Engineer: The target is a type II toxin-antitoxin system Phd/YefM family antitoxin from Dermacoccus, possibly one domain of it.

Target sequence: MSIEPLRDVRNHFSEVVDRVHQHHERVTVTKNGRPVAVVVSPEDLSALEDNLAVLADESALRDIRDGDAA

Starting minibinder: MKYLKAYMELNFYLRRKKLLPELEDEILEEMEKIFEKYGISEKFQRILKRKFKKLIKSGNRDPKDVGKAFLEAVKEAR

A model of the two together, with the target as the first chain:
């Protein structure tokens, strides 16, 4: 994960997108030193959504917890 | 929690990777690294690898189907 000021991201947006897409880097955008946005790849966003879906799936969580206990 | 952590890390890897037959060995090697990292049993690893190879051979390229196979393997490895 990298942290970059908004001005720098704006000025080099194509490069930022390439790093995010090709290397799955997450870029945190700051404004006055405060994080205000994060640029993520579509693939990583889909993985986060899949992982959230499993955390909301009581049956899947039960199977996983039973496996940990074995 | 070890299976959940392995499941979540594997989902990131599979979403980033193309599930192509020529990459099968590379993907299996990464699966082994993830499973060793979290202490996942050898029995589970054998079951999941078998399911993964079957999916790739059938032409399946969907990471969600590998995720379903993971959950099936957890139940079978009990």
């Amino acid at each position: 994960m990298s942290i970059e000021p908004l001005r720098d991201v704006r000025n080099h947006f194509s490069e930022v997108v390439d790093r995010v897409h090709q290397h799955h880097e997450r870029v945190t955008v700051t404004k006055n030193g405060r994080p205000v946005a994060v640029v993520v790849s579509p693939e990583d966003l889909s993985a986060l959504e899949d992982n959230l879906a499993v955390l909301a799936d009581e049956s899947a969580l039960r199977d996983i917890r039973d496996g940990d206990a074995a | 929690m070890k299976y959940l952590k392995a499941y979540m890390e594997l989902n990131f890897y599979l979403r980033r990777k193309k599930l192509l037959p020529e990459l099968e060995d590379e993907i299996l090697e990464e699966m082994e690294k993830i499973f060793e990292k979290y202490g996942i049993s050898e029995k589970f690893q054998r079951i999941l690898k078998r399911k993964f190879k079957k999916l790739i051979k059938s032409g399946n390229r969907d990471p969600k189907d590998v995720g379903k196979a993971f959950l099936e393997a957890v139940k079978e490895a009990r």

Analyst: Every structure and effect on binding here is computed, with none measured by experiment.

Engineer: The first round is Lys64Asp, in the binder's fourth helix, where the lysine grazes target Asp50. What happens?

Analyst: Predicted affinity falls, so the starting design remains the reference, our best so far. No reliable pose emerges, but an aspartate near target Asp50 would plausibly repel it.

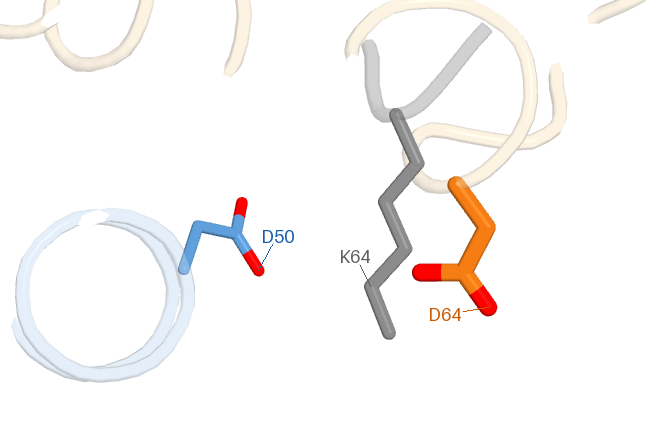
Lys64Asp near target Asp50, with the old side chain gray, the new one orange and the target residue blue. Dashes in these pictures mark polar contacts in a single prediction; the text follows the consensus of the predictions, so the two can differ.

Engineer: What about Leu4Asn? That first-helix leucine rests against target Leu55 and Ile64.

Analyst: It lowers predicted affinity and leaves the binder's placement uncertain. A polar amide is probably a poor partner for those hydrophobic side chains.

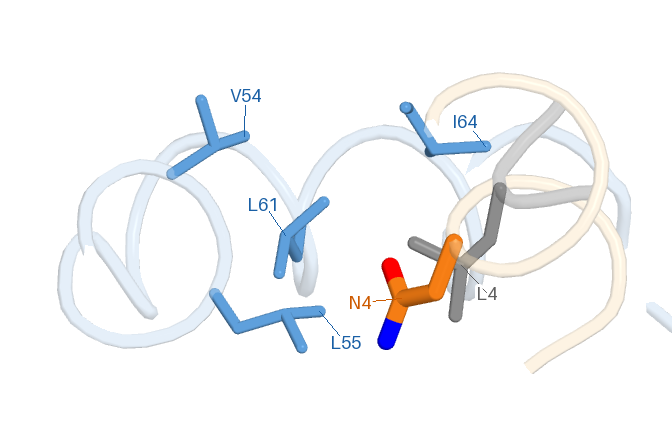
Leu4Asn with target Val54, Leu55, Leu61 and Ile64.

Engineer: One turn along, binder Met8 touches target Asn51 and shares a backbone hydrogen bond with it. How does Met8Leu fare?

Analyst: Predicted affinity drops, and the new contacts cannot be assigned. Both residues are hydrophobic, so shape may matter: branched leucine might not fit where flexible methionine does.

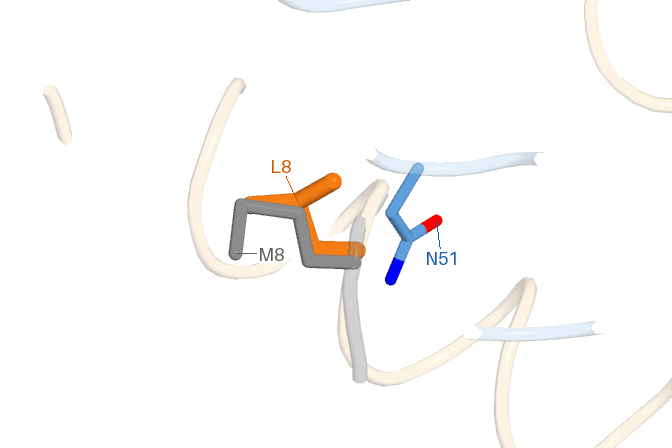
Met8Leu beside target Asn51.

Engineer: In the binder's fourth helix, Leu71 meets target Ile64. What does Leu71His do?

Analyst: Predicted affinity falls. There is no dependable pose, though the more polar histidine probably weakens a hydrophobic contact.

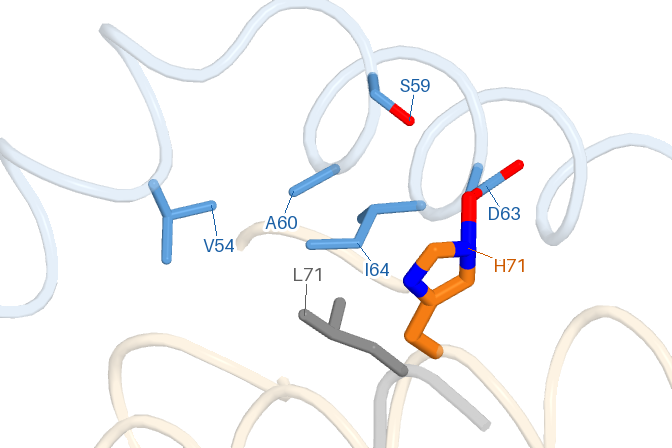
Leu71His with target Ala60, Asp63, Ile64 and their neighbours.

Engineer: And Arg78Trp? The binder's terminal arginine forms salt bridges with target Asp63 and Asp66, also lying against the latter.

Analyst: The result is lower predicted affinity. Where tryptophan would sit is unclear, but its neutral ring cannot form salt bridges, which may account for the loss.

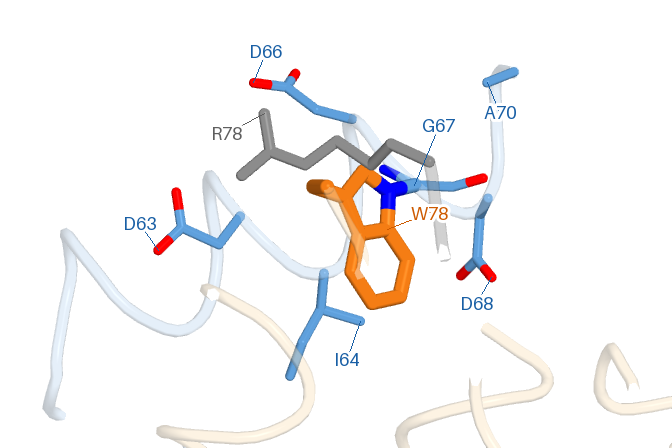
Arg78Trp with nearby target residues, including Asp63, Asp66 and Ala70.

Engineer: First-helix Arg15 lies along target Glu43, Ser46 and Ala47 and forms a salt bridge with Asp50. What follows from Arg15Ala?

Analyst: A fall in predicted affinity, with no trustworthy arrangement of the complex. Alanine lacks both reach and charge, so it presumably gives up packing and the salt bridge together.

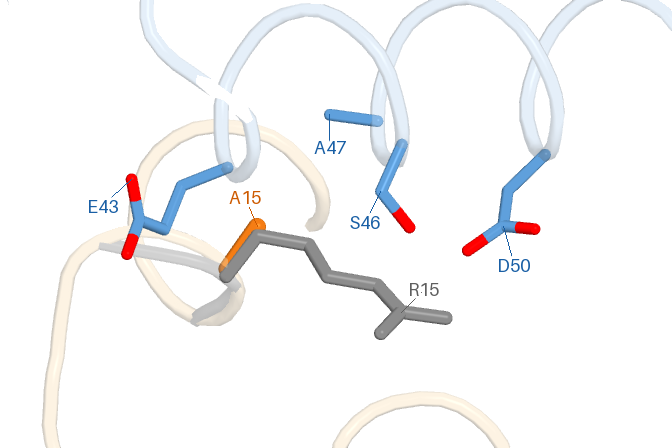
Arg15Ala with target Glu43, Ser46, Ala47 and Asp50.

Engineer: How about Lys75Asn, where the fourth-helix lysine leans on target Asp63?

Analyst: Predicted affinity declines, and the starting design is still the reference. The pose is unresolved, but a short, neutral side chain likely suits that acidic neighbour less well.

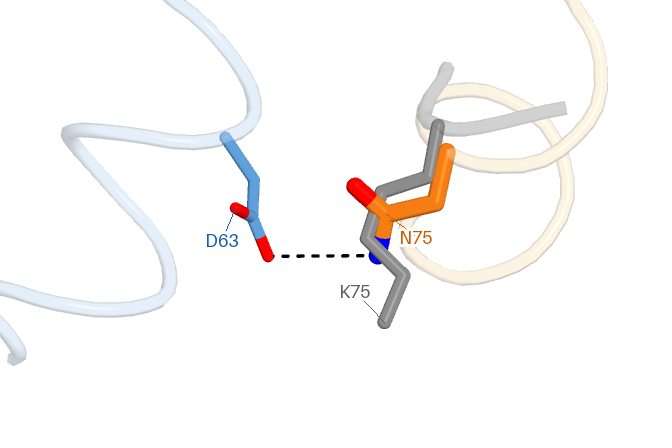
Lys75Asn beside target Asp63.

Engineer: Binder Lys5, in the first helix, makes no consistent contact with the target. What does Lys5Glu give?

Analyst: Predicted affinity rises, and this becomes the reference. Glutamate makes no lasting contact either, and binder Arg78 loses its salt bridge to target Asp63, so the contacts do not explain the gain.

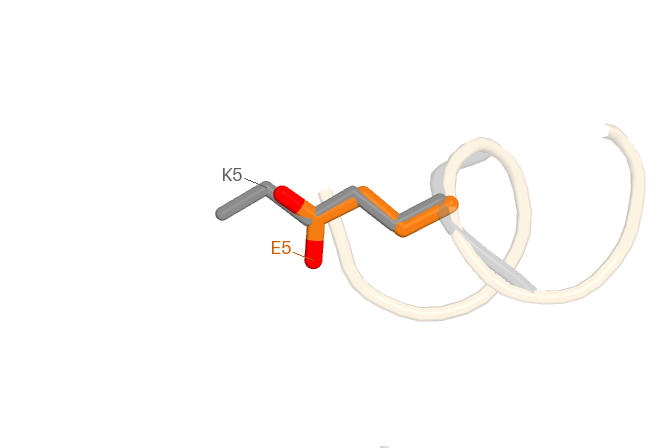
Lys5Glu, with no target residue close enough to draw.

Engineer: With Glu5 in place, the next substitution is Phe52Tyr. That third-helix phenylalanine has no regular target partner.

Analyst: Up goes predicted affinity, and Tyr52 joins Glu5 in the reference. Tyrosine also stays off the interface. An effect within the binder's own fold is possible, but that is conjecture.

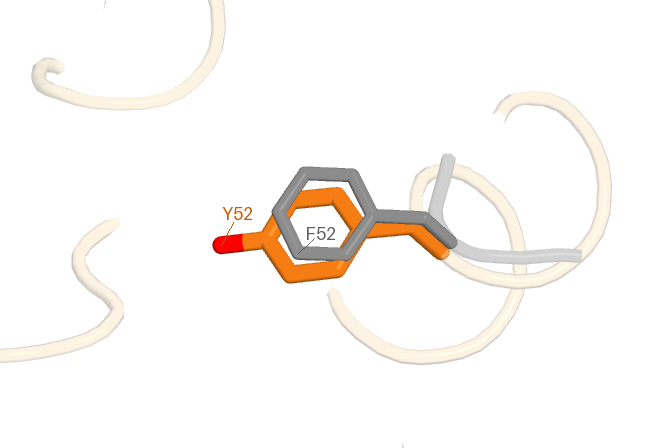
Phe52Tyr, with no target residue in drawing range.

Engineer: What about Leu23Lys, at a binder loop position without a persistent target contact?

Analyst: Predicted affinity holds about level, so the reference keeps Leu23. Lysine finds no stable partner. Elsewhere, binder Tyr3 gains packing against target Ile64 while binder Lys2 loses its packing against target Asp68, shifts that may be minor or cancel out.

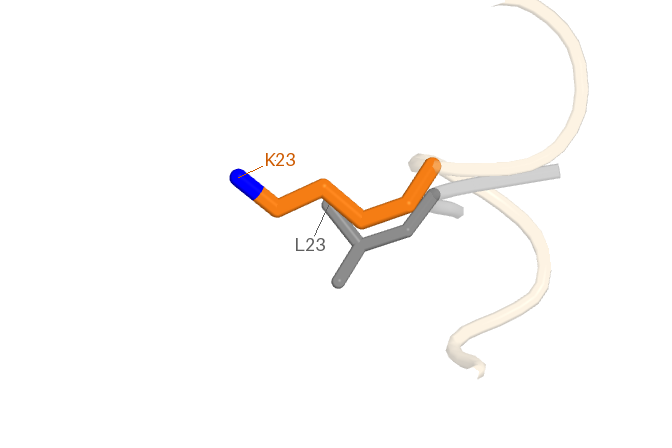
Leu23Lys, with no target residue near enough to show.

Engineer: Back at binder Lys75, which touches target Asp63, how does Lys75Glu compare with the reference?

Analyst: Predicted affinity falls sharply. Glutamate puts a negative charge beside that aspartate. Together with the asparagine round, this suggests that removing the positive charge is costly and reversing it adds repulsion.

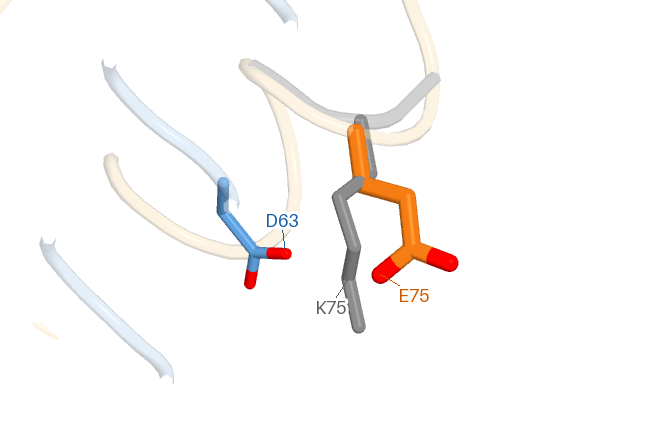
Lys75Glu beside target Asp63.

Engineer: And Gln45Arg, in the binder's third helix? The glutamine has no sustained contact with the target.

Analyst: There is little change in predicted affinity, and the substitution is not kept. Arginine does not engage the target either, so extra positive charge seems of little use here.

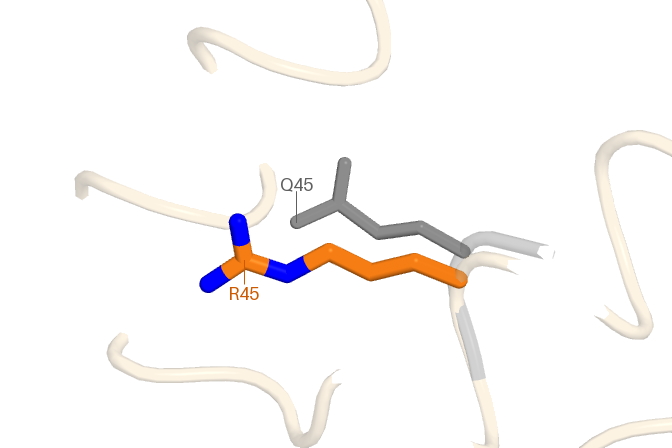
Gln45Arg, with no target residue close enough to appear.

Engineer: First-helix Arg16 sits against target His24 and forms a salt bridge with Asp44. What happens with Arg16Gln?

Analyst: Predicted affinity drops steeply. Glutamine still touches target His24 and hydrogen-bonds to Asp44, while binder Asn11 gains a hydrogen bond to the backbone of target Ala47. These apparently cannot replace what arginine's long side chain and guanidinium group provide.

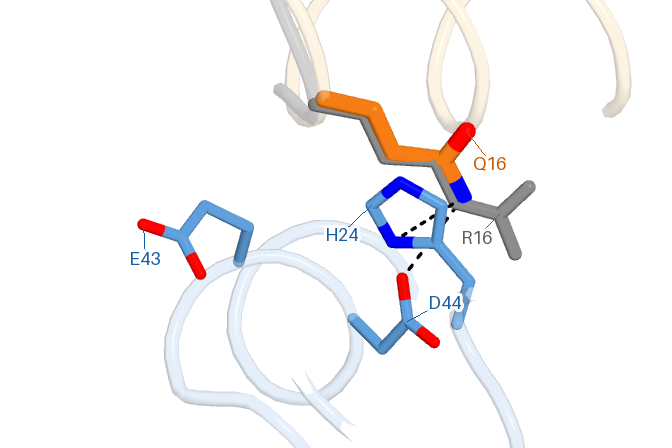
Arg16Gln with target His24, Glu43 and Asp44.

Engineer: In the same helix, Phe12 nestles against target Asp44, Ala47 and Leu48. How does Phe12His do?

Analyst: Predicted affinity falls. Histidine hydrogen-bonds to target Asp44 and touches Ala47, but loses Leu48. Binder Asn11 trades its hydrogen bond to target Asn51 for bonding and packing with Asp50. Binder Met8 loses its backbone hydrogen bond to target Asn51, and binder Arg15 leaves target Glu43. The smaller, polar ring probably sacrifices hydrophobic packing and unsettles its neighbours.

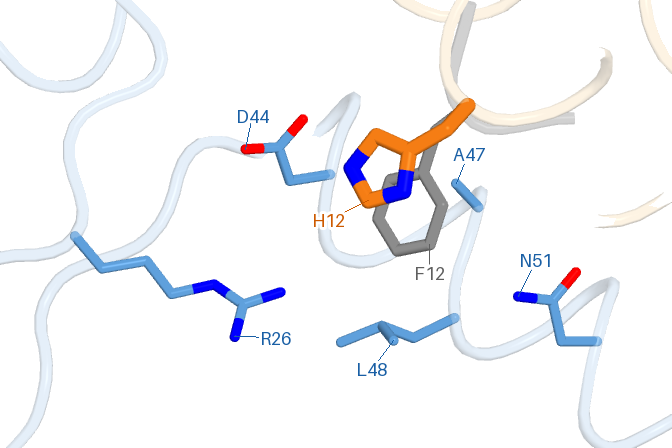
Phe12His with target Arg26, Asp44, Ala47, Leu48 and Asn51.

Engineer: What about Arg16Lys, replacing the binder arginine that meets target His24 and Asp44?

Analyst: It brings a large fall in predicted affinity. Lysine keeps both the packing and the salt bridge, and binder Asn11 again bonds to the backbone of target Ala47, so the contacts alone do not explain it. Since glutamine also fares badly, arginine's reach or flat, multi-donor tip may matter beyond its charge.

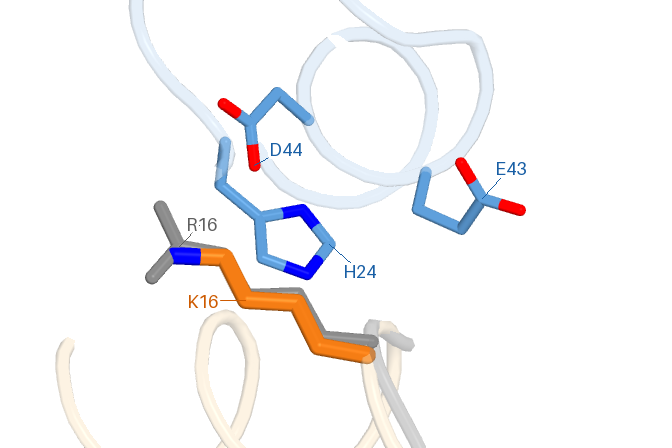
Arg16Lys with target His24, Glu43 and Asp44.

Engineer: The binder's own Leu48, in its third helix, has no settled target contact. What does Leu48Phe do?

Analyst: It raises predicted affinity, so the reference now carries Phe48 too. The ring has no consistent target partner, though binder Asn11 gains packing against target Asp50 and binder Lys2 stops packing against target Asp68. The cause is unclear, but a larger side chain might adjust how the binder's helices sit together.

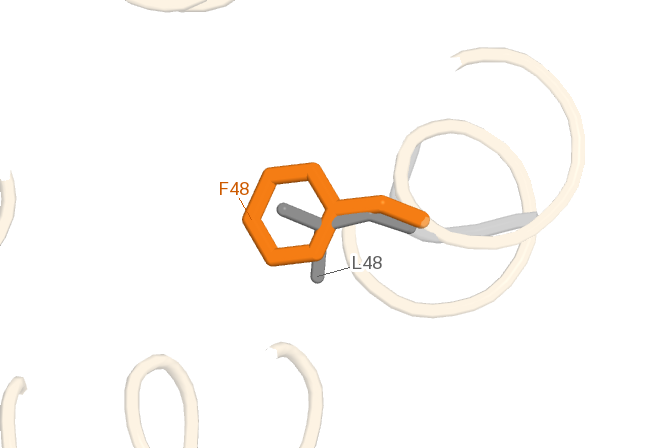
Binder Leu48Phe, with no target residue near enough to draw.

Engineer: And Phe12Tyr, where the binder's phenylalanine contacts target Asp44, Ala47 and Leu48?

Analyst: Predicted affinity falls a long way, and Phe12 stays. Tyrosine hydrogen-bonds to target Arg26 and still touches Asp44 and Ala47, but loses Leu48. Binder Lys2 regains its packing with target Asp68, and binder Asn11 loses its packing with target Asp50. As with histidine, a new hydrogen bond seems a poor exchange for the hydrophobic contact.

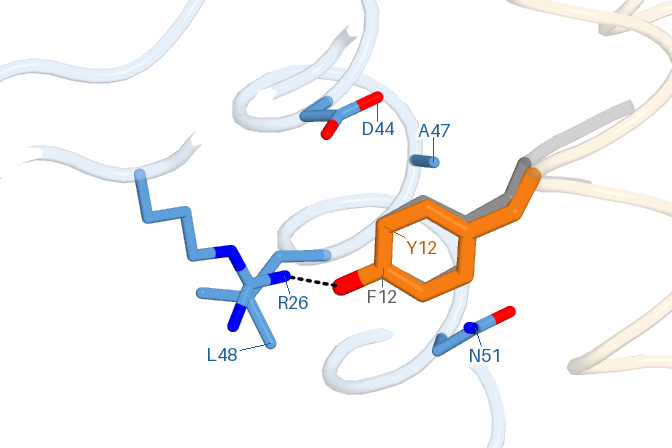
Phe12Tyr with target Arg26, Asp44, Ala47, Leu48 and Asn51.

Engineer: Which design is best overall?

Analyst: Lys5Glu+Leu48Phe+Phe52Tyr, with predicted affinity far above the start and a confidently modelled interface.

Its sequence: MKYLEAYMELNFYLRRKKLLPELEDEILEEMEKIFEKYGISEKFQRIFKRKYKKLIKSGNRDPKDVGKAFLEAVKEAR

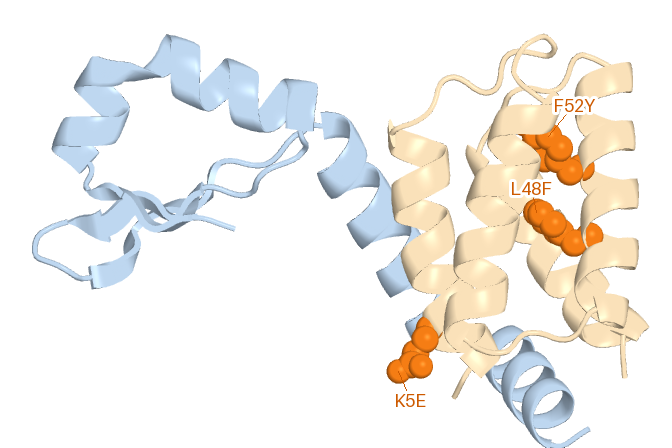
The whole final complex, with the target pale blue, the binder pale orange and the side chains that differ from the start as orange spheres.

Engineer: What does this target want from a binder?

Analyst: The predictions favor hydrophobic packing supported by well-placed positive charges, mainly from the binder's first and fourth helices. They prefer Leu4 and Leu71 against target Ile64, Phe12 against target Ala47 and Leu48, and flexible Met8 beside target Asn51. Binder Lys2, Tyr3, Tyr7 and Asn11 also line the interface, but their preferences are untested.

For charge, they favor binder Arg15 and Lys64 near target Asp50, Lys75 by target Asp63, Arg78 by target Asp66, and specifically arginine at position 16, facing target Asp44. They disfavor acids beside the target's aspartates and polar groups at the hydrophobic contacts, even when a hydrogen bond results. Conservative swaps at the interface can be costly too. All the predicted gains come from positions without steady target contacts, which argues for preserving the binding face and exploring the residues around and behind it.